# Reshaping a minibinder against a bacterial N-acetyltransferase

The target is 2,3,4,5-tetrahydropyridine-2,6-dicarboxylate N-acetyltransferase: MIQSLGSHCPSIDPTAFVAENATLVGKVSVGPGASVWYGAVLRADLAAIQVGAGSNIQDNCVLHLDEGMPCLVGEGVTVGHGAILHGCTIEDNCLIGMGAILLNGAVIGRDSMVGAGALITQNTVIPAGSLVLGSPAKVKRMLTPEEVESIRRSAQEYRQMAALHQVGK

The starting binder has 85 residues: SREELIELMREVLDALEELVPSAAPGAKKRLKNILKIAKNDEELRALAETYLRAAERILIANGVSKERARRIYEEFRAKLDRLRQ

Backbone model:
């Protein structure tokens, strides 16, 4: 379901894949080659949601926000199944593990990995290249170059998979 | 130095407060958290870089033109780079 809210309509790049049963409401932008998967809900009723180029919002994710606290997903980001992003900013080439919860004002620096089920509390700032685990989450170490590359590869694989789902529509 | 990195982030906060007052409370809380968790100048610099990048995105999302937000980012980025050892 793609639904406008007053003058704010979801803006979806023609090359993006959005699953038929995903819900996009209000001021949502989905960039080139990005994908929003089955059952995901992106509700931008109080501020903007931005999904950068080549990013994937996997099945049953929830993206929401508060006034003055947009939900911003950079380029080449993977947001794993069932993650909850609420008023947070994720810089380029990050992997957000399935079931992770990111709260208002959290900022995840580029090339970072947030573990499955991690809780990133309000206004937490994570430096670039971090491995972040736990509830509440802590930076455990820096990622290796191989791990950073694996994040990039995962996003590329999802982009390729999205093309199959786009054609099959 | 630590003091210079802190001052840079305060200047970023001031710019956010001027241009997007609604974003200022969150940015202030993020700066406070950075100062609490940074253990050395290397960590503080890494956190400052993330803080600065996020500010550009927040400005854009709140209606500041991409061109203006990028100029602000580049100005602060240049200051950050001059603080490198």
């Amino acid at each position: 379901m793609i639904q406008s809210l007053g003058s704010h309509c979801p803006s979806i790049d023609p090359t993006a894949f959005v699953a038929e049963n995903a819900t996009l409401v209000g001021k949502v932008s989905v960039g080139p080659g990005a994908s929003v998967w089955y059952g995901a809900v992106l509700r931008a009723d109080l501020a903007a949601i931005q999904v950068g180029a080549g990013s994937n919002i996997q099945d049953n994710c929830v993206l929401h926000l508060d006034e003055g606290m947009p939900c911003l997903v950079g380029e080449g980001v993977t947001v794993g199944h069932g993650a909850i992003l609420h008023g947070c900013t994720i810089e380029d080439n990050c992997l957000i593990g399935m079931g992770a919860i990111l709260l208002n004002g959290a900022v995840i620096g580029r090339d970072s990995m947030v573990g499955a089920g991690a809780l990133i509390t309000q206004n937490t700032v994570i430096p670039a290249g971090s491995l972040v685990l736990g509830s509440p989450a802590k930076v455990k170490r820096m990622l290796t170059p191989e791990e950073v590359e694996s994040i990039r590869r995962s996003a590329q694989e999802y982009r390729q998979m999205a093309a199959l789902h786009q054609v099959g529509k | 130095s630590r003091e210079e990195l802190i001052e840079l982030m305060r200047e970023v906060l001031d710019a956010l407060e001027e241009l997007v007052p609604s974003a200022a409370p969150g940015a202030k809380k993020r700066l406070k958290n950075i100062l609490k968790i940074a253990k050395n100048d290397e960590e503080l610099r890494a956190l400052a870089e993330t803080y600065l990048r996020a500010a550009e995105r927040i400005l854009i999302a709140n209606g500041v033109s991409k061109e203006r937000a990028r100029r602000i980012y580049e100005e602060f980025r240049a200051k950050l780079d001059r603080l490198r050892q």

The site is mostly loops. On the target, Val107, Val125 and Pro127 form a nonpolar patch, with Asn123 and the charged Glu91, Asp92 and Arg110 nearby. Gly68, Pro70 and the strand residue Leu72 extend the surface. The binder meets it with its second and third helices.

All structures here are computer models, and every effect on binding is calculated from them rather than measured. Each round makes replacements in the baseline, the best binder so far, which is initially the starting sequence.

## The two helices and the valine patch

Q: Round 1 combines T50D, A54H and I58L. Binder Thr50 rests on target Val107 and Val125, Ala54 sits against Val107, and Ile58 grazes Leu72. How does the trio fare?

A: It is predicted to impair binding severely, leaving no reliable placement on the target. A charge and a bulky ring beside nonpolar valines are both plausible causes.

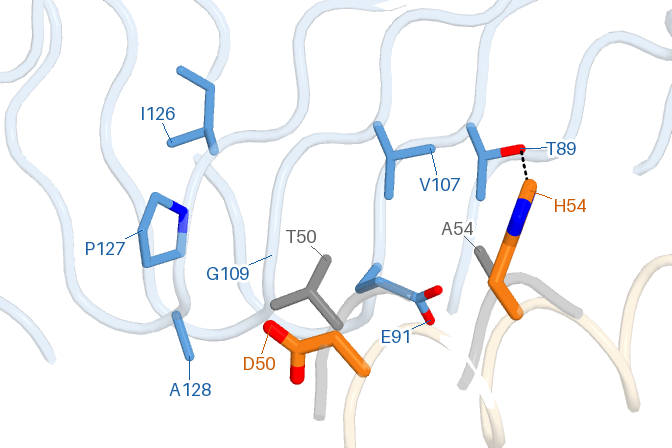
T50D and A54H near target Glu91, Val107 and Pro127, with old side chains gray, new ones orange and target residues blue. In every panel, a dashed line is a polar contact in that particular model; the text counts only contacts that most of the models share.

Q: Round 2 tries N33D, A54E and I58M. Binder Asn33 hydrogen-bonds to the backbone of target Asn123, while Ala54 and Ile58 face Val107 and Leu72. What follows?

A: A large predicted impairment, with the binding arrangement uncertain. Glutamate may be too long for position 54, and target Glu91 could repel it, though the other replacements may contribute.

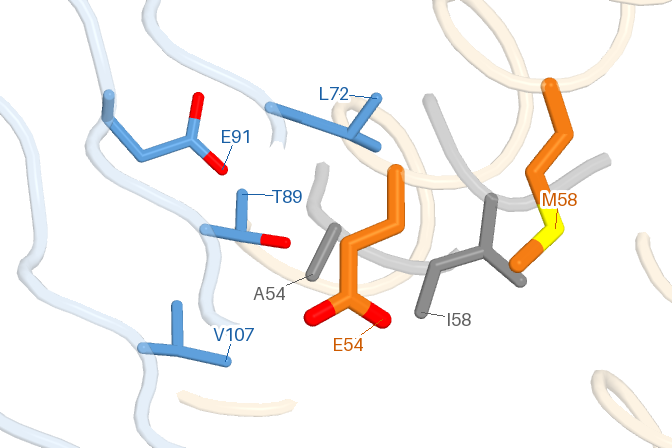
A54E and I58M beside target Leu72, Glu91 and Val107.

Q: What about R30D, L47P and R53K in round 3? Binder Arg30 hydrogen-bonds to the target's Gly105 backbone and lies against Asn123 and Val125. Leu47 covers Val125 and Pro127, and Arg53 leans on Glu91.

A: Predicted binding is greatly impaired, and no convincing complex emerges. Aspartate lacks arginine's reach and hydrogen-bond donors, and proline tends to break helices, so either could be responsible.

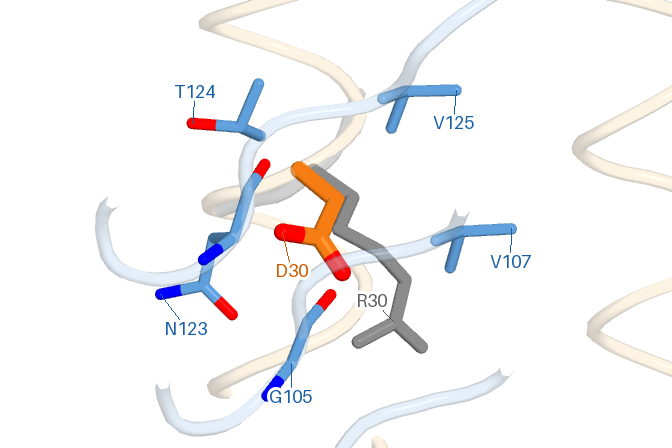
R30D, laid onto the earlier design's pose, near target Gly105, Asn123 and Val125.

Q: Round 4 brings A54M, R57M and A61D. Binder Ala54 touches target Val107, Arg57 forms salt bridges with Glu91 and Asp92, and Ala61 nestles against Pro70 and Leu72. What happens?

A: The set is predicted to impair binding heavily, and its position becomes doubtful. It enlarges one alanine, removes a positive charge and aims an acid at nonpolar residues, effects that cannot be separated here.

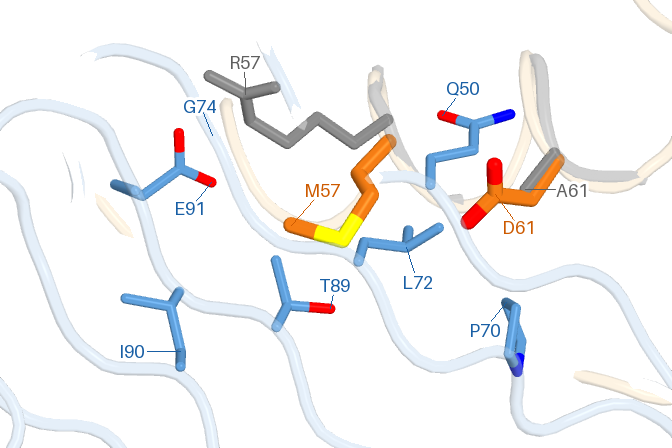
R57M and A61D, overlaid on the earlier pose, with target Pro70, Leu72 and Glu91.

Q: Round 5 pairs N33L with N62V. Binder Asn33 bonds to the target's Asn123 backbone, and Asn62 brushes Gly68 and Pro70. How do nonpolar side chains do here?

A: They are predicted to impair binding sharply, with no dependable fit. Leucine's side chain cannot hydrogen-bond and valine is a mediocre helix former, either of which might matter.

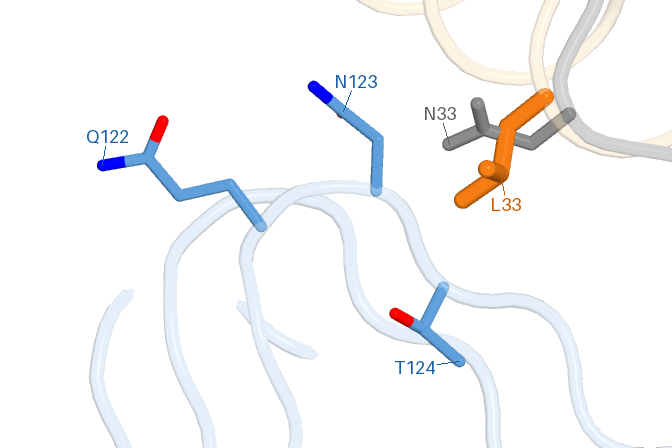
N33L beside target Gln122, Asn123 and Thr124.

Q: In round 6, G26Q, N33S and T50I arrive together. Binder Gly26 skims target Asn123, Asn33 bonds to its backbone, and Thr50 lies on Val107 and Val125. What is the effect?

A: Modelled binding is badly impaired and the docking uncertain. Serine may fall short of the target backbone, or isoleucine may be slightly too large for threonine's space.

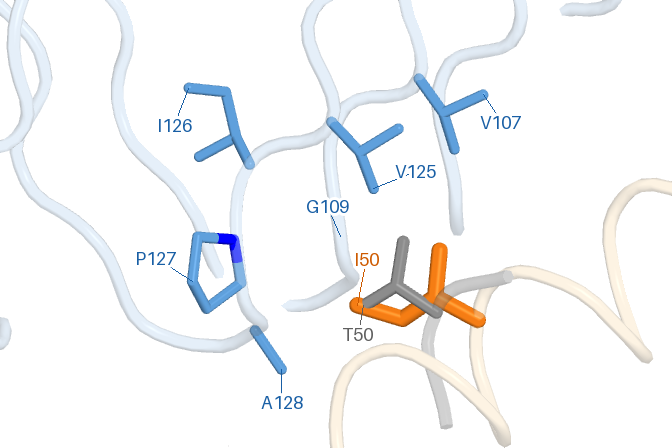
T50I among target Val107, Gly109, Val125 and Pro127.

Q: Round 7 introduces R30F and T50F. Binder Arg30 bonds to target Gly105, and both it and Thr50 touch Val125. Do aromatic rings suit this surface?

A: The pair is predicted to impair binding greatly and yields no trustworthy complex. The rings may crowd the interface, and arginine's hydrogen bond is no longer possible.

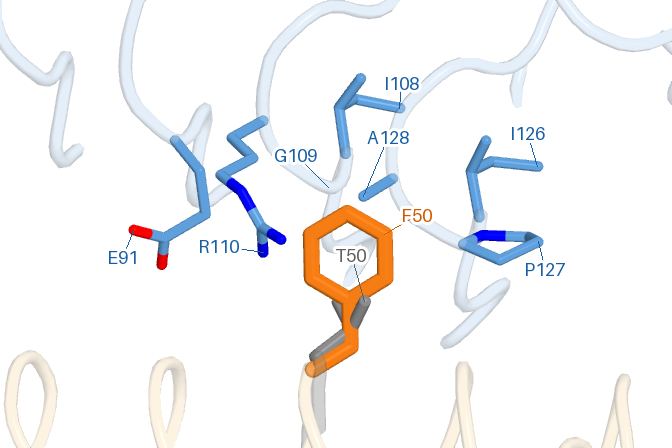
T50F, superimposed on the earlier pose, near target Gly109, Arg110 and Pro127.

Q: Round 8 tests A54L alone. Binder Ala54 meets target Val107. What does a larger nonpolar group do?

A: This one replacement is predicted to impair binding severely, and the binder finds no clear seat. The helix probably lies too close to the target to admit leucine, which also fits the earlier results with histidine, glutamate and methionine.

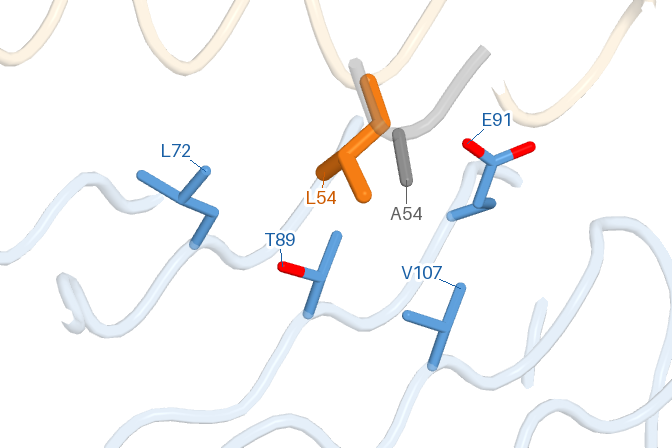
A54L with target Leu72, Thr89, Glu91 and Val107.

## Around Pro127 and Glu91

Q: Binder Ala46 only grazes target Pro127. What does A46F do in round 9?

A: It is predicted to impair binding, though less drastically. Phe46 still only grazes the proline, while binder Thr50 loses target Val107. The ring may nudge the helix without adding useful contact.

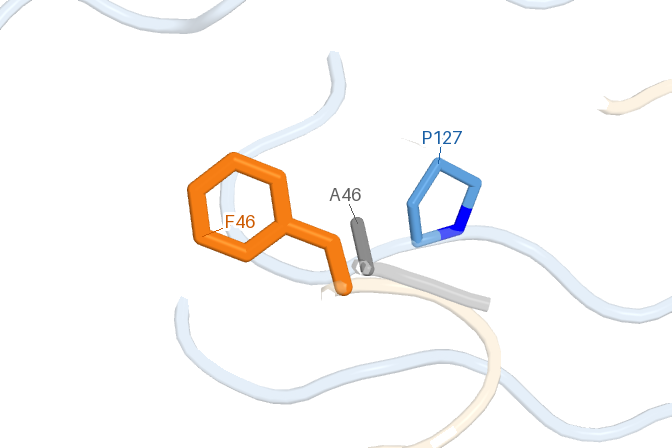
A46F next to target Pro127.

Q: Round 10 joins N33M and L47S. Binder Asn33 bonds to the target's Asn123 backbone, and Leu47 covers Val125 and Pro127. How does this pair fare?

A: The prediction is a major impairment, without a credible bound arrangement. Serine probably leaves the nonpolar patch poorly covered, though the loss of asparagine could also count.

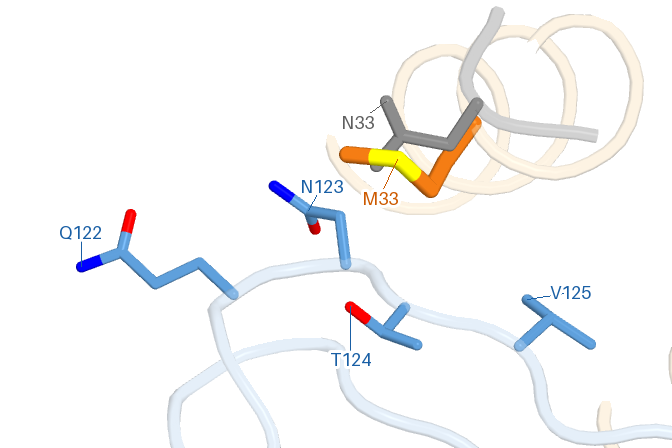
N33M near target Gln122, Asn123 and Val125.

Q: Round 11 makes K29P and A46N. Binder Lys29 lies along target Asn123, and Ala46 is at the edge of Pro127. What changes?

A: Predicted binding is essentially unchanged, and the baseline stays. Asn46 settles against target Pro127, while Pro29 only skims Asn123. Binder Ser22 gains contact with target Glu67, and Arg30 and Asn33 add hydrogen bonds to Asn123 and the Gln122 backbone. However, binder Thr50 leaves target Val107, and Arg53 and Arg57 stop leaning on Glu91. Gains and losses seem to cancel.

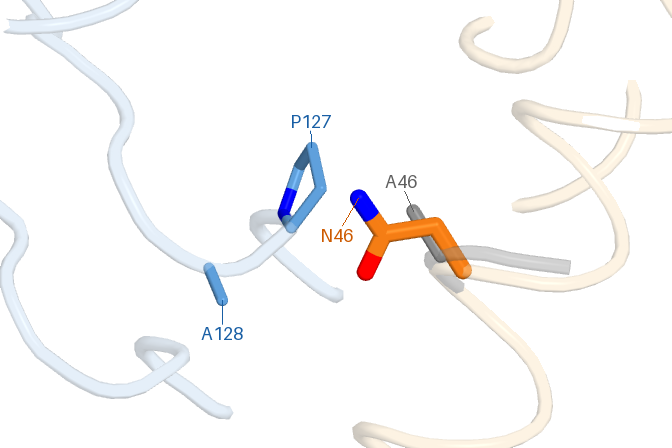
A46N beside target Pro127 and Ala128.

Q: Round 12 is T50S alone, at the binder threonine resting on target Val107 and Val125. How much does one methyl group matter?

A: Removing it is predicted to impair binding greatly, leaving the binder's placement unresolved. That methyl probably supplies close nonpolar contact with the valines.

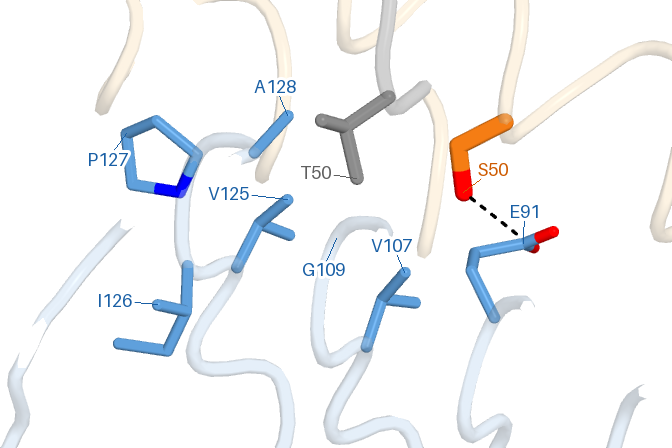
T50S near target Val107, Val125 and Pro127.

Q: Binder Arg57 lies against target Glu91 and forms salt bridges with it and Asp92. What comes of R57Y in round 13?

A: A large impairment is predicted. Tyr57 contacts target Thr89 and Glu91 and hydrogen-bonds to Asp92, including its backbone, and the binder's Ala54 backbone bonds to Glu91. These contacts do not explain the result, though a rigid, neutral ring may suit this acidic area less than flexible arginine.

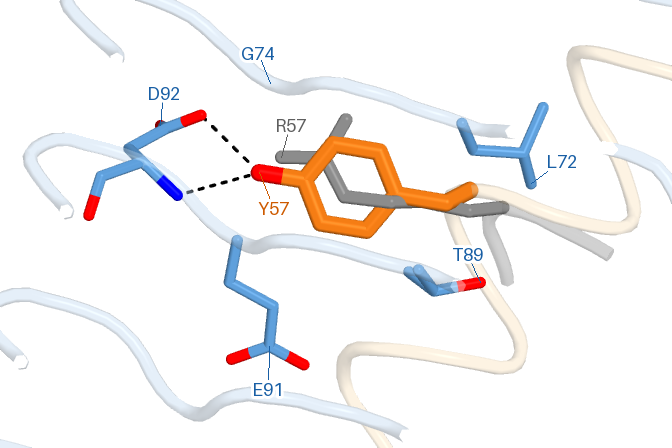
R57Y among target Thr89, Glu91 and Asp92.

## The Gly68 loop and the wider interface

Q: Binder Ser22 lightly touches target Gly68. What does S22K do in round 14?

A: It is predicted to improve binding and becomes the baseline. Lys22 lies more fully against target Gly68, and binder Arg53 gains a salt bridge with target Asp92. Lysine's reach probably helps, and its charge may suit neighboring target Glu67.

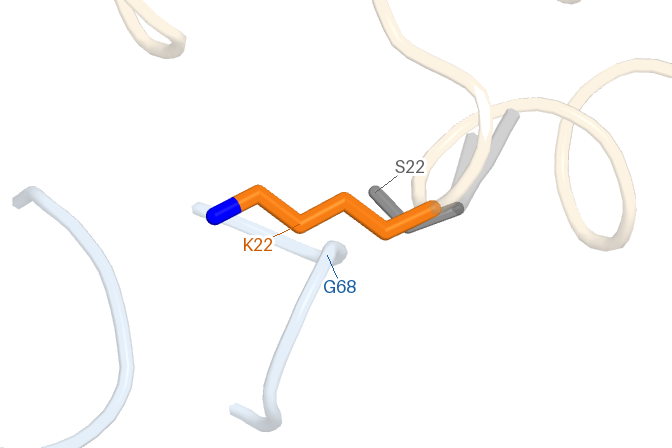
S22K beside target Gly68.

Q: Round 15 adds N33Q, E49D and N62L. In this baseline, binder Asn33 bonds to the target's Asn123 backbone, while Glu49 and Asn62 just brush Arg110 and Pro70, respectively. What is the result?

A: Together they are predicted to impair binding substantially. Gln33 touches target Asn123 without the hydrogen bond, Asp49 has no lasting partner, and Leu62 rests on Gly68 and Pro70. Binder Arg57 shifts its packing from target Glu91 to Leu72, Arg30 loses Val107, and Arg53 loses its Asp92 salt bridge. The losses may outweigh the gains, but no single replacement can be blamed.

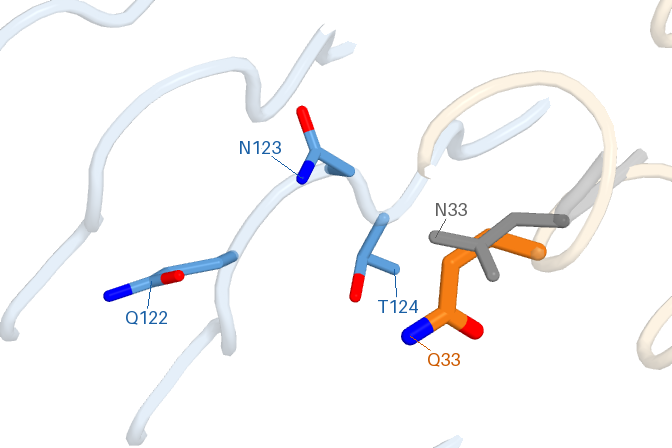
N33Q near target Gln122, Asn123 and Thr124.

Q: Binder Arg68, in the fourth helix, has no stable contact with the target. What does reversing its charge with R68E do in round 16?

A: Binding is predicted to stay about the same, so the baseline is kept. Glu68 makes no stable contact either, which probably explains the indifference.

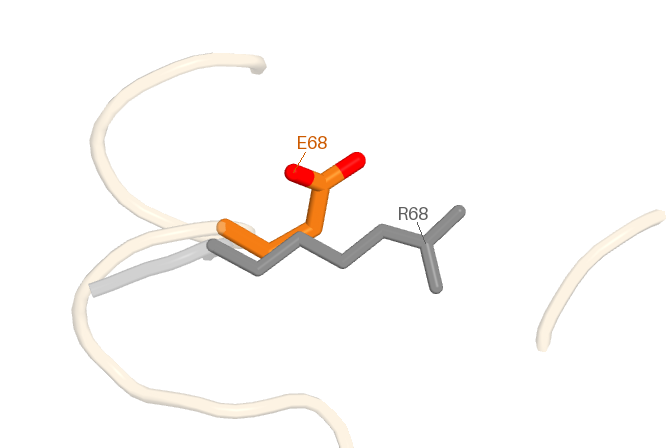
R68E, with no target residue close enough to draw.

Q: Round 17 combines T50V and N62E. Binder Thr50 sits on target Val107 and Val125, and Asn62 grazes Pro70. How do they fare?

A: The pair is predicted to improve binding greatly, and both replacements join Lys22 in the baseline. Val50 keeps the target valines and adds Gly109 and Pro127. Glu62 lightly touches target Ala47, Gly68 and Pro70, while binder Arg53 loses its bridge to target Asp92.

Valine has threonine's shape with a methyl in place of the hydroxyl. A snug nonpolar space would explain why it fits where smaller serine, charged aspartate and larger isoleucine and phenylalanine seem not to. Still, Glu62 may share the credit.

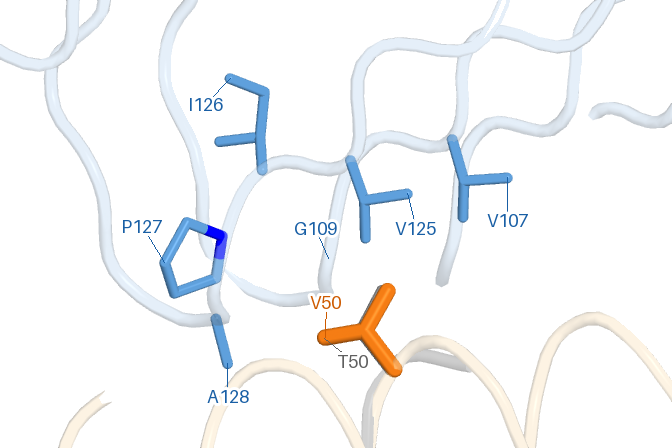
T50V among target Val107, Gly109, Val125 and Pro127.

Q: Round 18 tries A23S, K29G and L47M. Binder Ala23 skims target Gly68, Lys29 lies along Asn123, and Leu47 covers Val125 and Pro127. What happens?

A: Predicted binding improves, and all three are kept. Ser23 hydrogen-bonds to the target's Gly68 backbone, Met47 retains leucine's partners, and Gly29 only brushes Asn123. Binder Arg30 and Asn33 settle against target Gly105 and Asn123, respectively. Binder Arg57 moves onto target Leu72, giving up its Glu91 contact and both salt bridges, so those appear dispensable here. The new hydrogen bond may help, but it is not tested alone.

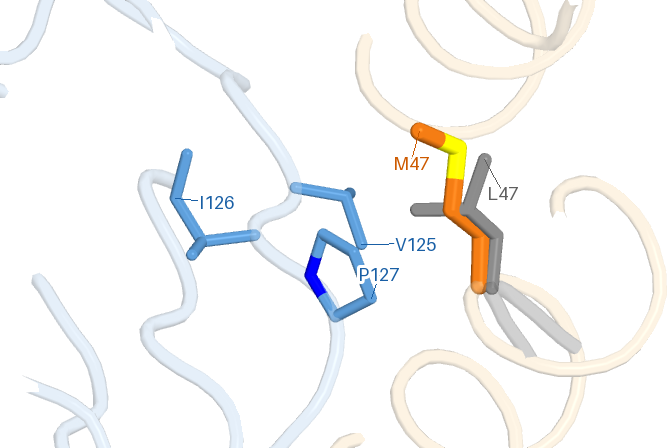
L47M against target Val125, Ile126 and Pro127.

## What this target wants from a binder

The best design carries S22K, A23S, K29G, L47M, T50V and N62E. Its interface is modelled with confidence, and its predicted binding is far better than at the start.

Its sequence is: SREELIELMREVLDALEELVPKSAPGAKGRLKNILKIAKNDEELRAMAEVYLRAAERILIAEGVSKERARRIYEEFRAKLDRLRQ

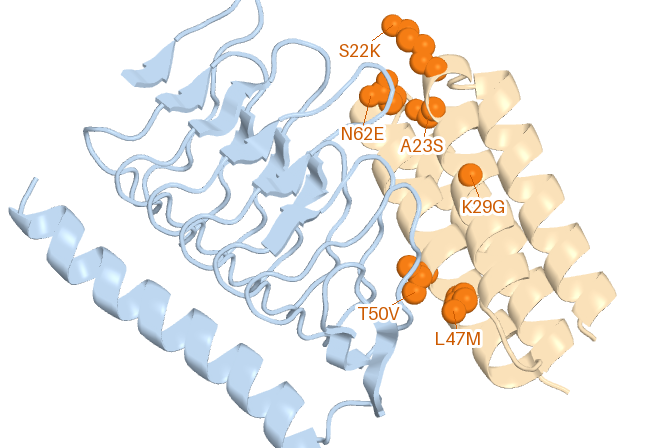
The final complex, with the target pale blue, the binder pale orange and side chains that differ from the start as orange spheres.

The predictions favor a closely fitted nonpolar center over target Val107, Val125 and Pro127. On the binder, that means valine at 50, a small alanine at 54, and methionine or leucine at 47, with Ile34 also touching target Val125.

Around that center, the favored binder keeps Arg30 bonded to the target's Gly105 backbone and Asn33 against Asn123. Binder Arg53 forms a salt bridge with target Glu91, despite the like charge of target Arg110 nearby, and Arg57 reaches target Gln50 and Leu72. At the target's Glu67–Leu72 stretch, the binder offers a long, positive Lys22, a hydrogen-bonding Ser23, a compact Ala61 and a polar Glu62. Many of these preferences are tentative, because they come from combined replacements.

The clearest things to avoid in the binder, by these predictions, are extra bulk at 54, shrinking 50 to serine, and aromatic rings at 46 or 57. Larger or charged residues at 50, proline or serine at 47, and replacements of Arg30 or Asn33 also call for caution, since each appears only in combinations predicted to bind far worse.